Target, a nucleotidyltransferase domain-containing protein from a Spirochaetaceae bacterium: MSGDTTVVVSDEFRADVERAIEVLRSEGAKEIYVFGSIVEPESQRSPSDLDLAVSGLPPERFFHVHGVLLGELEHEFDLVDLDQDSRFVRALREWGTLERVG

Starting nanobody, numbered sequentially along the chain: EVQLVESGGGLVQAGESLRLSCAASGSDYPYLMQGWYRQPPGKQREGVAAIYRGGDEKYAESVKGRFAISKANAKNTVYLQMNSLRPEDTAVYYCKVEVRRNEYWGQGTQVTVSS

Co-folded model of the target and the binder:
Amino acid sequence: MSGDTTVVVSDEFRADVERAIEVLRSEGAKEIYVFGSIVEPESQRSPSDLDLAVSGLPPERFFHVHGVLLGELEHEFDLVDLDQDSRFVRALREWGTLERVG
Amino acid sequence: EVQLVESGGGLVQAGESLRLSCAASGSDYPYLMQGWYRQPPGKQREGVAAIYRGGDEKYAESVKGRFAISKANAKNTVYLQMNSLRPEDTAVYYCKVEVRRNEYWGQGTQVTVSS
């Protein structure tokens, strides 16, 4: 695996990340992040999930965008709304590694 | 193969309540999304409420404060509690789930709210 001083996203995931950025920005997202296993090398035993986090996306557009990404991305994904006040979001902000991609 | 069983629709008066349920079976994988859409007469299907993996609950602006989504994980069942119903809530309501890379839809249940 190539080392680097920045988050490394393989070419396979890079295309999905770029597509996700395009969709999310077109729907009004302000900030777009990746987190979780995608920002580190993935185990060879199973497919990697693409963990995405977004801010500034209106709730009604979230329904739409989630469905669009389900159809357009090659990998399984999660989309987390950073504007949500939930235990998970608070934990992600406090202890998670968020890498801004858009 | 995911199977969806919807129930709870019907005809009610404005101001009354209904509870929809959607029991899902046939998947050993976590659900990425469980929720409800609706299609009002002559209009496009629109999202109403959903629970996403990670705990996010989302509501359409028009139903916030009146509708509440919940789930019973042991039964793989999602519920939509619809309070203070209005005639504009009249629609066919569809259960939707996302599992792995696939989406599954229920056959729909009619909710009619008369004034």

The site on the target combines a largely hydrophobic helical surface (F62, F63, H66, L70, F88) with acidic strands and loops (D49, D51, E74, E76, D78, D81). At the start, the nanobody's CDR2 sets A50, Y52 and K58 against the target's aromatic rings, while CDR3 reaches the target stretch from H66 to E76. Every structure and binding outcome here comes from computation, not experiment. The baseline is the best design so far, and each variant is built from it.

## Variant 1

With Y52M and R53S in CDR2 and R100G in CDR3, the variant is predicted to bind more weakly than the baseline. In the baseline, Y52 rests on the target's F62 and H66, R53 forms salt bridges with its D49 and D78, and R100 pairs with its E76. The variant has no reliable pose. Giving up a ring and positive charge together may cost too much, but no single swap can be blamed.

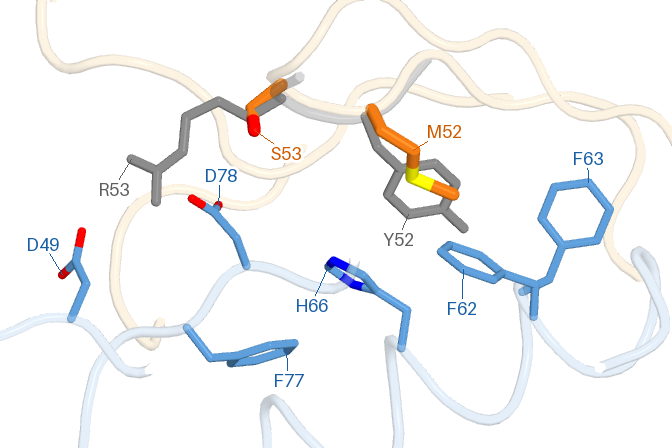
Binder swaps R53S and Y52M, overlaid on the baseline pose near target D49, F62, H66 and D78, with old side chains gray, new ones orange and target residues blue. Only one of the repeated predictions is pictured each time, with dashes for its possible hydrogen bonds; the text follows the consensus of the predictions, so the two can differ.

## Variant 2

The Y52R, E57A, Y59I variant, changed only in CDR2, is expected to bind the target worse. No convincing placement emerges. Before the swaps, E57 only grazes the target's Q84, and Y59 its P59 and F63. Y52 has more to lose, and arginine may be a poor substitute against target F62 and H66, though it is not tested alone.

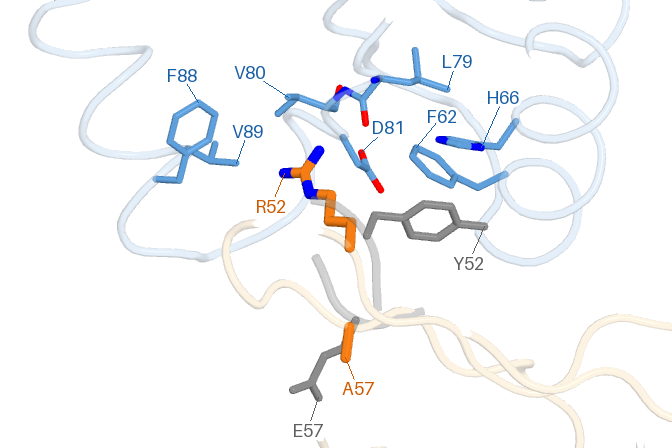
Binder swaps Y52R and E57A, overlaid on the baseline pose near target F62, H66, D81 and F88.

## Variant 3

With R100M alone in CDR3, modelled binding drops. Methionine keeps a long side chain but cannot form arginine's salt bridge to target E76, and the pose becomes uncertain. This baseline seems to depend on that charge pair.

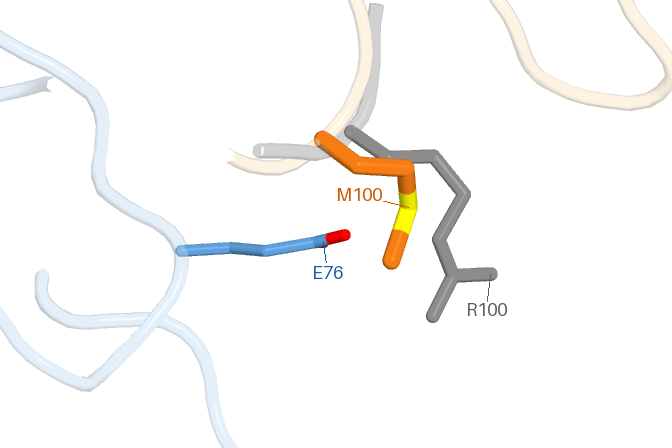
Binder swap R100M, overlaid on the baseline pose beside target E76.

## Variant 4

The predicted grip of the R53S, R100Y, N102V variant loosens. The swaps remove the arginines in CDR2 and CDR3 that pair with target D49, D78 and E76, while N102 in CDR3 only brushes target L70 to begin with. Lost charge is a plausible cause, but there is no dependable pose to confirm it.

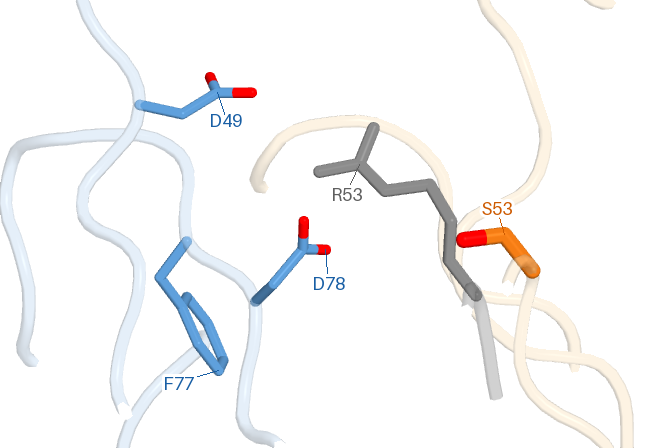
Binder swap R53S, overlaid on the baseline pose near target D49, F77 and D78.

## Variant 5

Y52F versus the baseline: predicted binding is weaker. This CDR2 swap removes only a hydroxyl, yet the nanobody no longer settles into a clear position. Phenylalanine should still be able to lie against target F62 and H66, so the contacts do not explain the result.

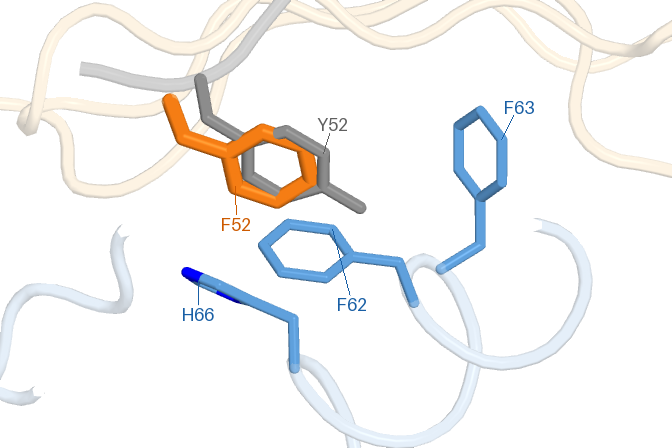
Binder swap Y52F beside target F62, F63 and H66.

## Variant 6

The R53S, D56T, Y59L variant is computed to bind the target worse. Within CDR2, D56 has only slight contact with target Q84, and Y59 with target P59 and F63, whereas R53 holds salt bridges to target D49 and D78. That makes R53S the natural suspect, though the swaps come together and the pose is unresolved.

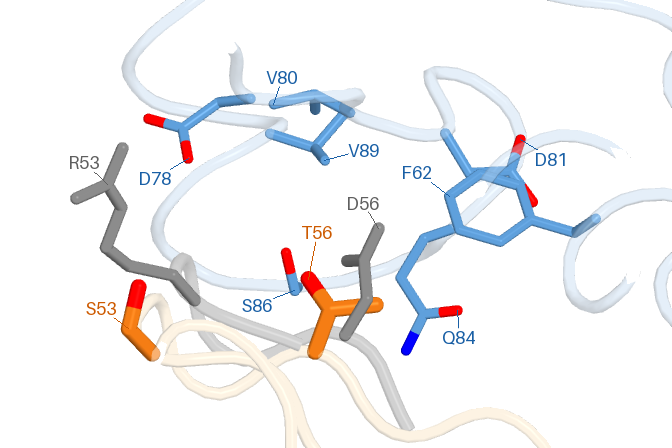
Binder swaps R53S and D56T, overlaid on the baseline pose near target D78, D81 and Q84.

## Variant 7

With D56Q and E57I in CDR2 and R101K in CDR3, binding rises, per the model. D56 and E57 only skim target Q84. In their place, Q56 hydrogen-bonds to the backbone of target L79 and D81, and the backbone of I57 bonds to target Q84. K101 keeps the arginine's bond to the backbone of target L73 but lets go of target E74. Binder K58 also loses its packing on target D81 and its bond to Q84.

Removing negative charge near an acidic surface probably helps, although the credit belongs to the set. All three swaps enter the baseline.

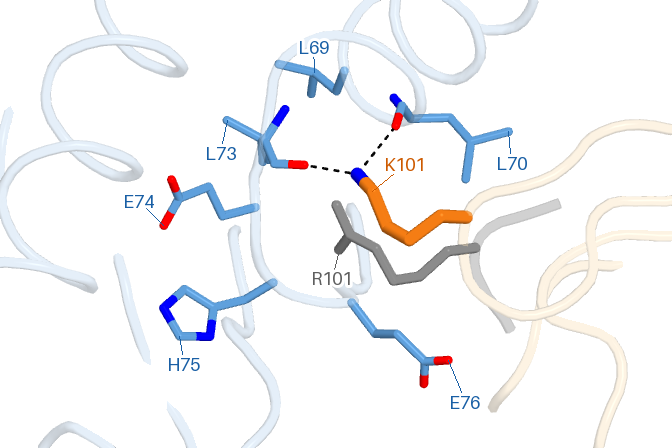
Binder swap R101K beside target L70, L73, E74, H75 and E76.

## Variant 8

The predicted grip of the L32R, K58H variant tightens greatly. In CDR1, L32 sits at the fringe of target L70, E76 and F77. R32 instead forms salt bridges with target D49, E76 and D78, packs against E76 and hydrogen-bonds to the backbone of F77. A long cationic side chain appears well matched to this cluster of carboxylates.

In CDR2, H58 gives up the lysine's salt bridge to target D81 and its contact with F63, keeps F62, packs against D81 and Q84, and bonds to Q84. Binder Q56 gains packing on target D81 and Q84 but loses its bond to L79. The swaps share the gain, and both are carried forward.

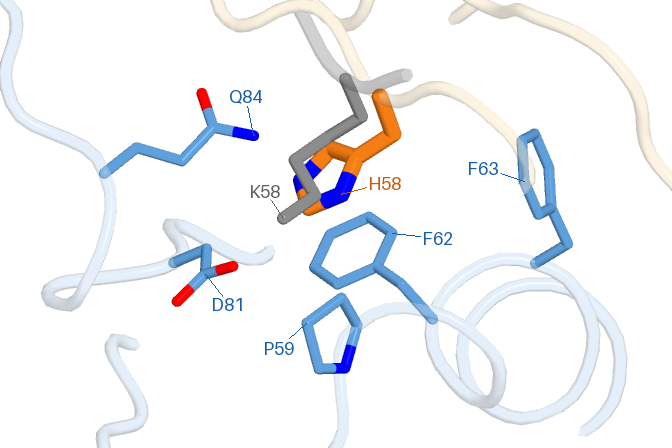
Binder swap K58H among target F62, F63, D81 and Q84.

## Variant 9

R100K with E103P, both in CDR3, versus the baseline: predicted binding is about the same. K100 still lies against target E76 without the salt bridge, and P103 touches target L70 as the glutamate does. With binder R32 now pairing with E76, the bridge from position 100 may matter less. Neither swap is kept.

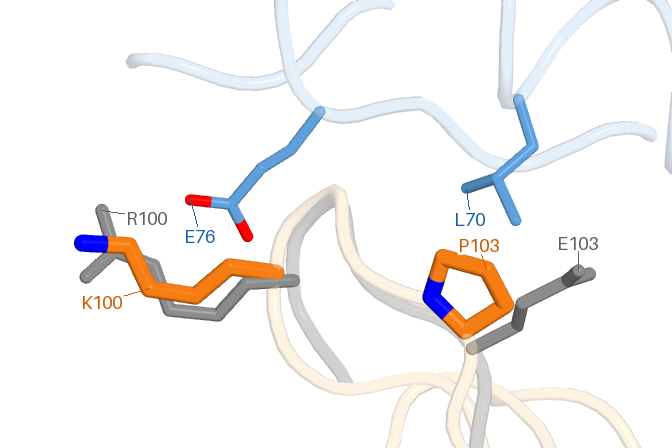
Binder swaps R100K and E103P beside target L70 and E76.

## Variant 10

The H58Y, R100G, N102T variant is expected to bind the target about as well as the baseline. In CDR2, Y58 covers target F62, D81 and Q84 as histidine does, but bonds to the backbone of D81 in place of Q84. Binder Q56 trades target D81 and Q84 for F88. In CDR3, G100 nearly abandons target E76, and position 102 makes no lasting contact either way. R100 again looks dispensable with R32 present, unless the other swaps compensate. The baseline stands.

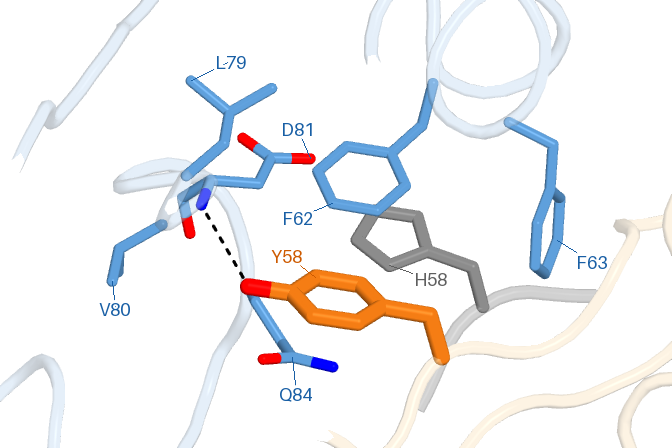
Binder swap H58Y among target F62, F63, D81 and Q84.

## Variant 11

With Y59F in CDR2, modelled binding holds steady. Either ring only grazes target F63, so the hydroxyl seems to contribute little here. Y59 stays.

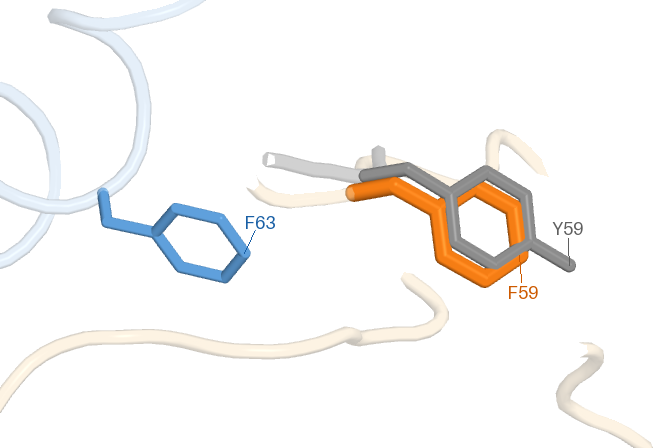
Binder swap Y59F beside target F63.

## Variant 12

The computed grip of the A50L, K101Y variant loosens. In CDR2, L50 adds target H66 to the alanine's contact with F63. In CDR3, Y101 engages only target E74, losing the lysine's bonds to the backbone of L70 and L73 and its packing on H75 and E76.

The pose shifts: binder Y52 leaves target F62 for D78 and bonds to H66, while binder Q56 loses target D81. Either bulkier side chain could be displacing the nanobody, and both are dropped.

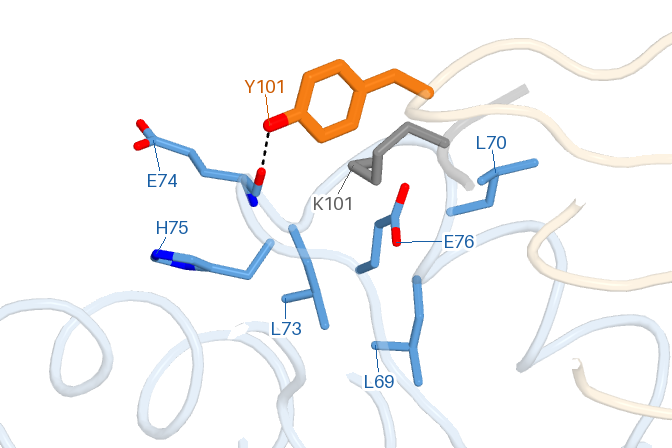
Binder swap K101Y beside target L70, L73, E74, H75 and E76.

## Variant 13

R32W versus the baseline: predicted binding is far weaker. Tryptophan at this CDR1 position still packs against target E76, but the salt bridges to D49, E76 and D78 disappear, as does the bond to the backbone of F77. Bulk apparently cannot replace charge here.

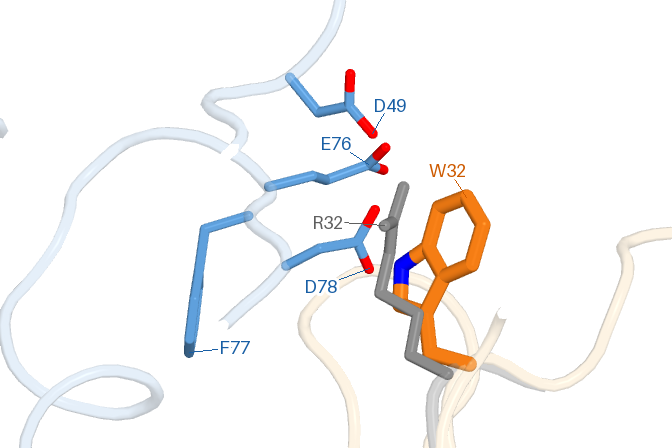
Binder swap R32W among target D49, E76, F77 and D78.

## Variant 14

The R32Q variant is predicted to bind the target worse. Glutamine is polar but neutral, and makes only glancing contact with target L70, E76 and F77. Binder R53 picks up a salt bridge to target E76, while binder R100 and E103 lose their packing on target E76 and L70, respectively. Both replacements at position 32 point to a need for positive charge, with the smaller, flexible glutamine perhaps easier to accommodate than tryptophan. R32 stays.

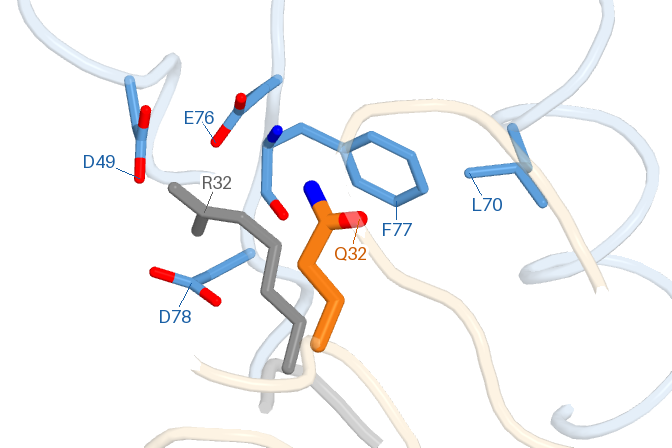
Binder swap R32Q among target D49, L70, E76, F77 and D78.

## Variant 15

With H58Y in CDR2 and E98T and R100K in CDR3, binding drops sharply, per the model. Y58 adds target F63 and moves its hydrogen bond from Q84 to the backbone of D81, while binder Q56 loses packing on D81. K100 lacks the salt bridge to target E76. T98 still touches target L70 but loses the glutamate's hydrogen bond to H66.

H58Y and R100K each appear in an earlier variant with little predicted change, so suspicion falls on E98T, though the combination could be responsible. None is kept.

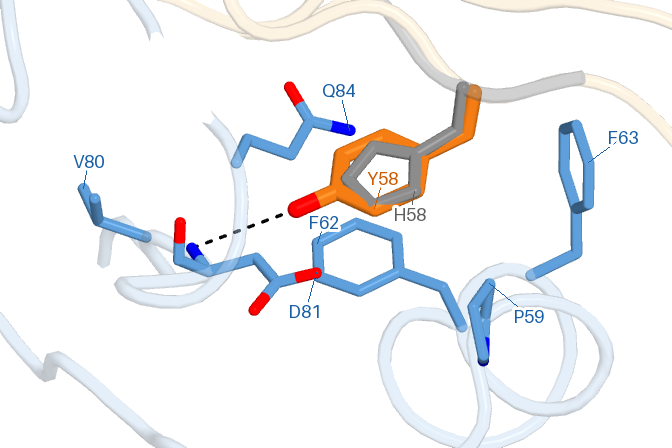
Binder swap H58Y among target F62, F63, D81 and Q84.

## Variant 16

The modelled grip of the R53L variant neither tightens nor loosens. Leucine at this CDR2 position gives up the salt bridge to target D49 and scarcely reaches D78. Binder R32 serves the same acids, which may make R53 expendable in this baseline. Binder E98 also loses its bond to target H66 without evident cost, so that bond alone is unlikely to explain variant 15. R53 stays.

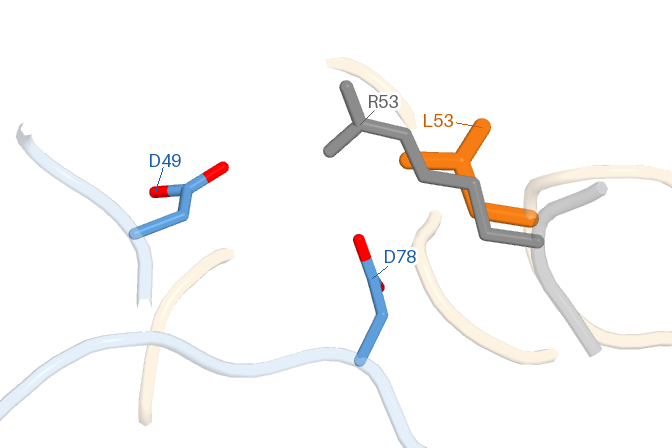
Binder swap R53L beside target D49 and D78.

## Variant 17

G54Y versus the baseline: predicted binding is tighter. Glycine at this CDR2 position merely brushes target F88. Tyrosine packs against target F35, D51, D78, V80 and F88 and hydrogen-bonds to D51, while binder H58 loses its bond to target Q84. The ring seems to fill an unused hydrophobic space whose acidic edge suits a hydroxyl. The swap is kept.

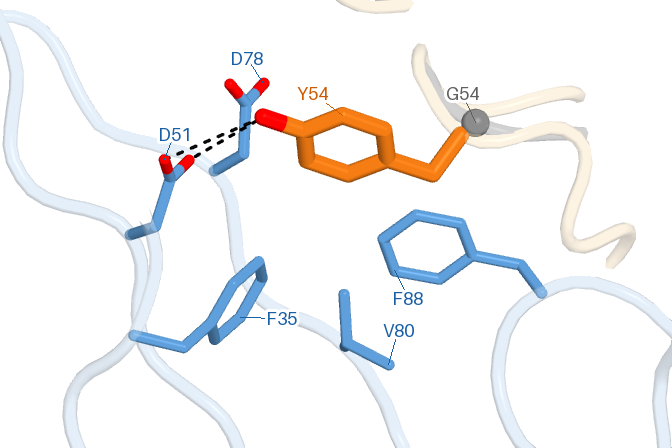
Binder swap G54Y among target F35, D51, D78, V80 and F88.

## The resulting design

Variant 17 is the best overall, carrying L32R, G54Y, D56Q, E57I, K58H and R101K. It has a confidently modelled interface and is predicted to bind far better than the start.

Final nanobody: EVQLVESGGGLVQAGESLRLSCAASGSDYPYRMQGWYRQPPGKQREGVAAIYRYGQIHYAESVKGRFAISKANAKNTVYLQMNSLRPEDTAVYYCKVEVRKNEYWGQGTQVTVSS

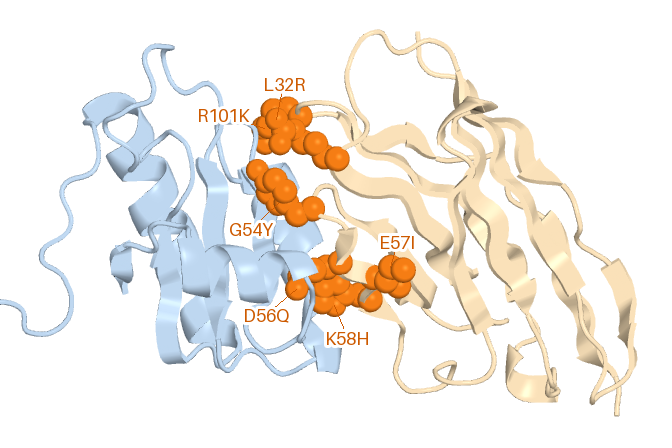
The final complex, with the target pale blue, the binder pale orange and side chains that differ from the start shown as orange spheres.

## What this target wants

The predictions favor arginine at binder position 32, facing target D49, E76 and D78, and tyrosine at 54, packing on target F35, V80 and F88 while bonding to D51. These have the clearest single-swap support. They also favor keeping binder Y52 against target F62 and H66 and, less certainly, E98 beside target H66 and L70.

Other preferences rest on grouped swaps: neutral Q56 and I57 and a ring at 58 near target D81 and Q84, a small residue at 50 against target F63, and lysine at 101 along the backbone of target L70 and L73. Binder R53 and R100 each appear replaceable once R32 is present.

The predictions argue against neutral residues at 32, against enlarging 50 and 101 together, and against removing arginines while no other cation covers the target's acidic cluster.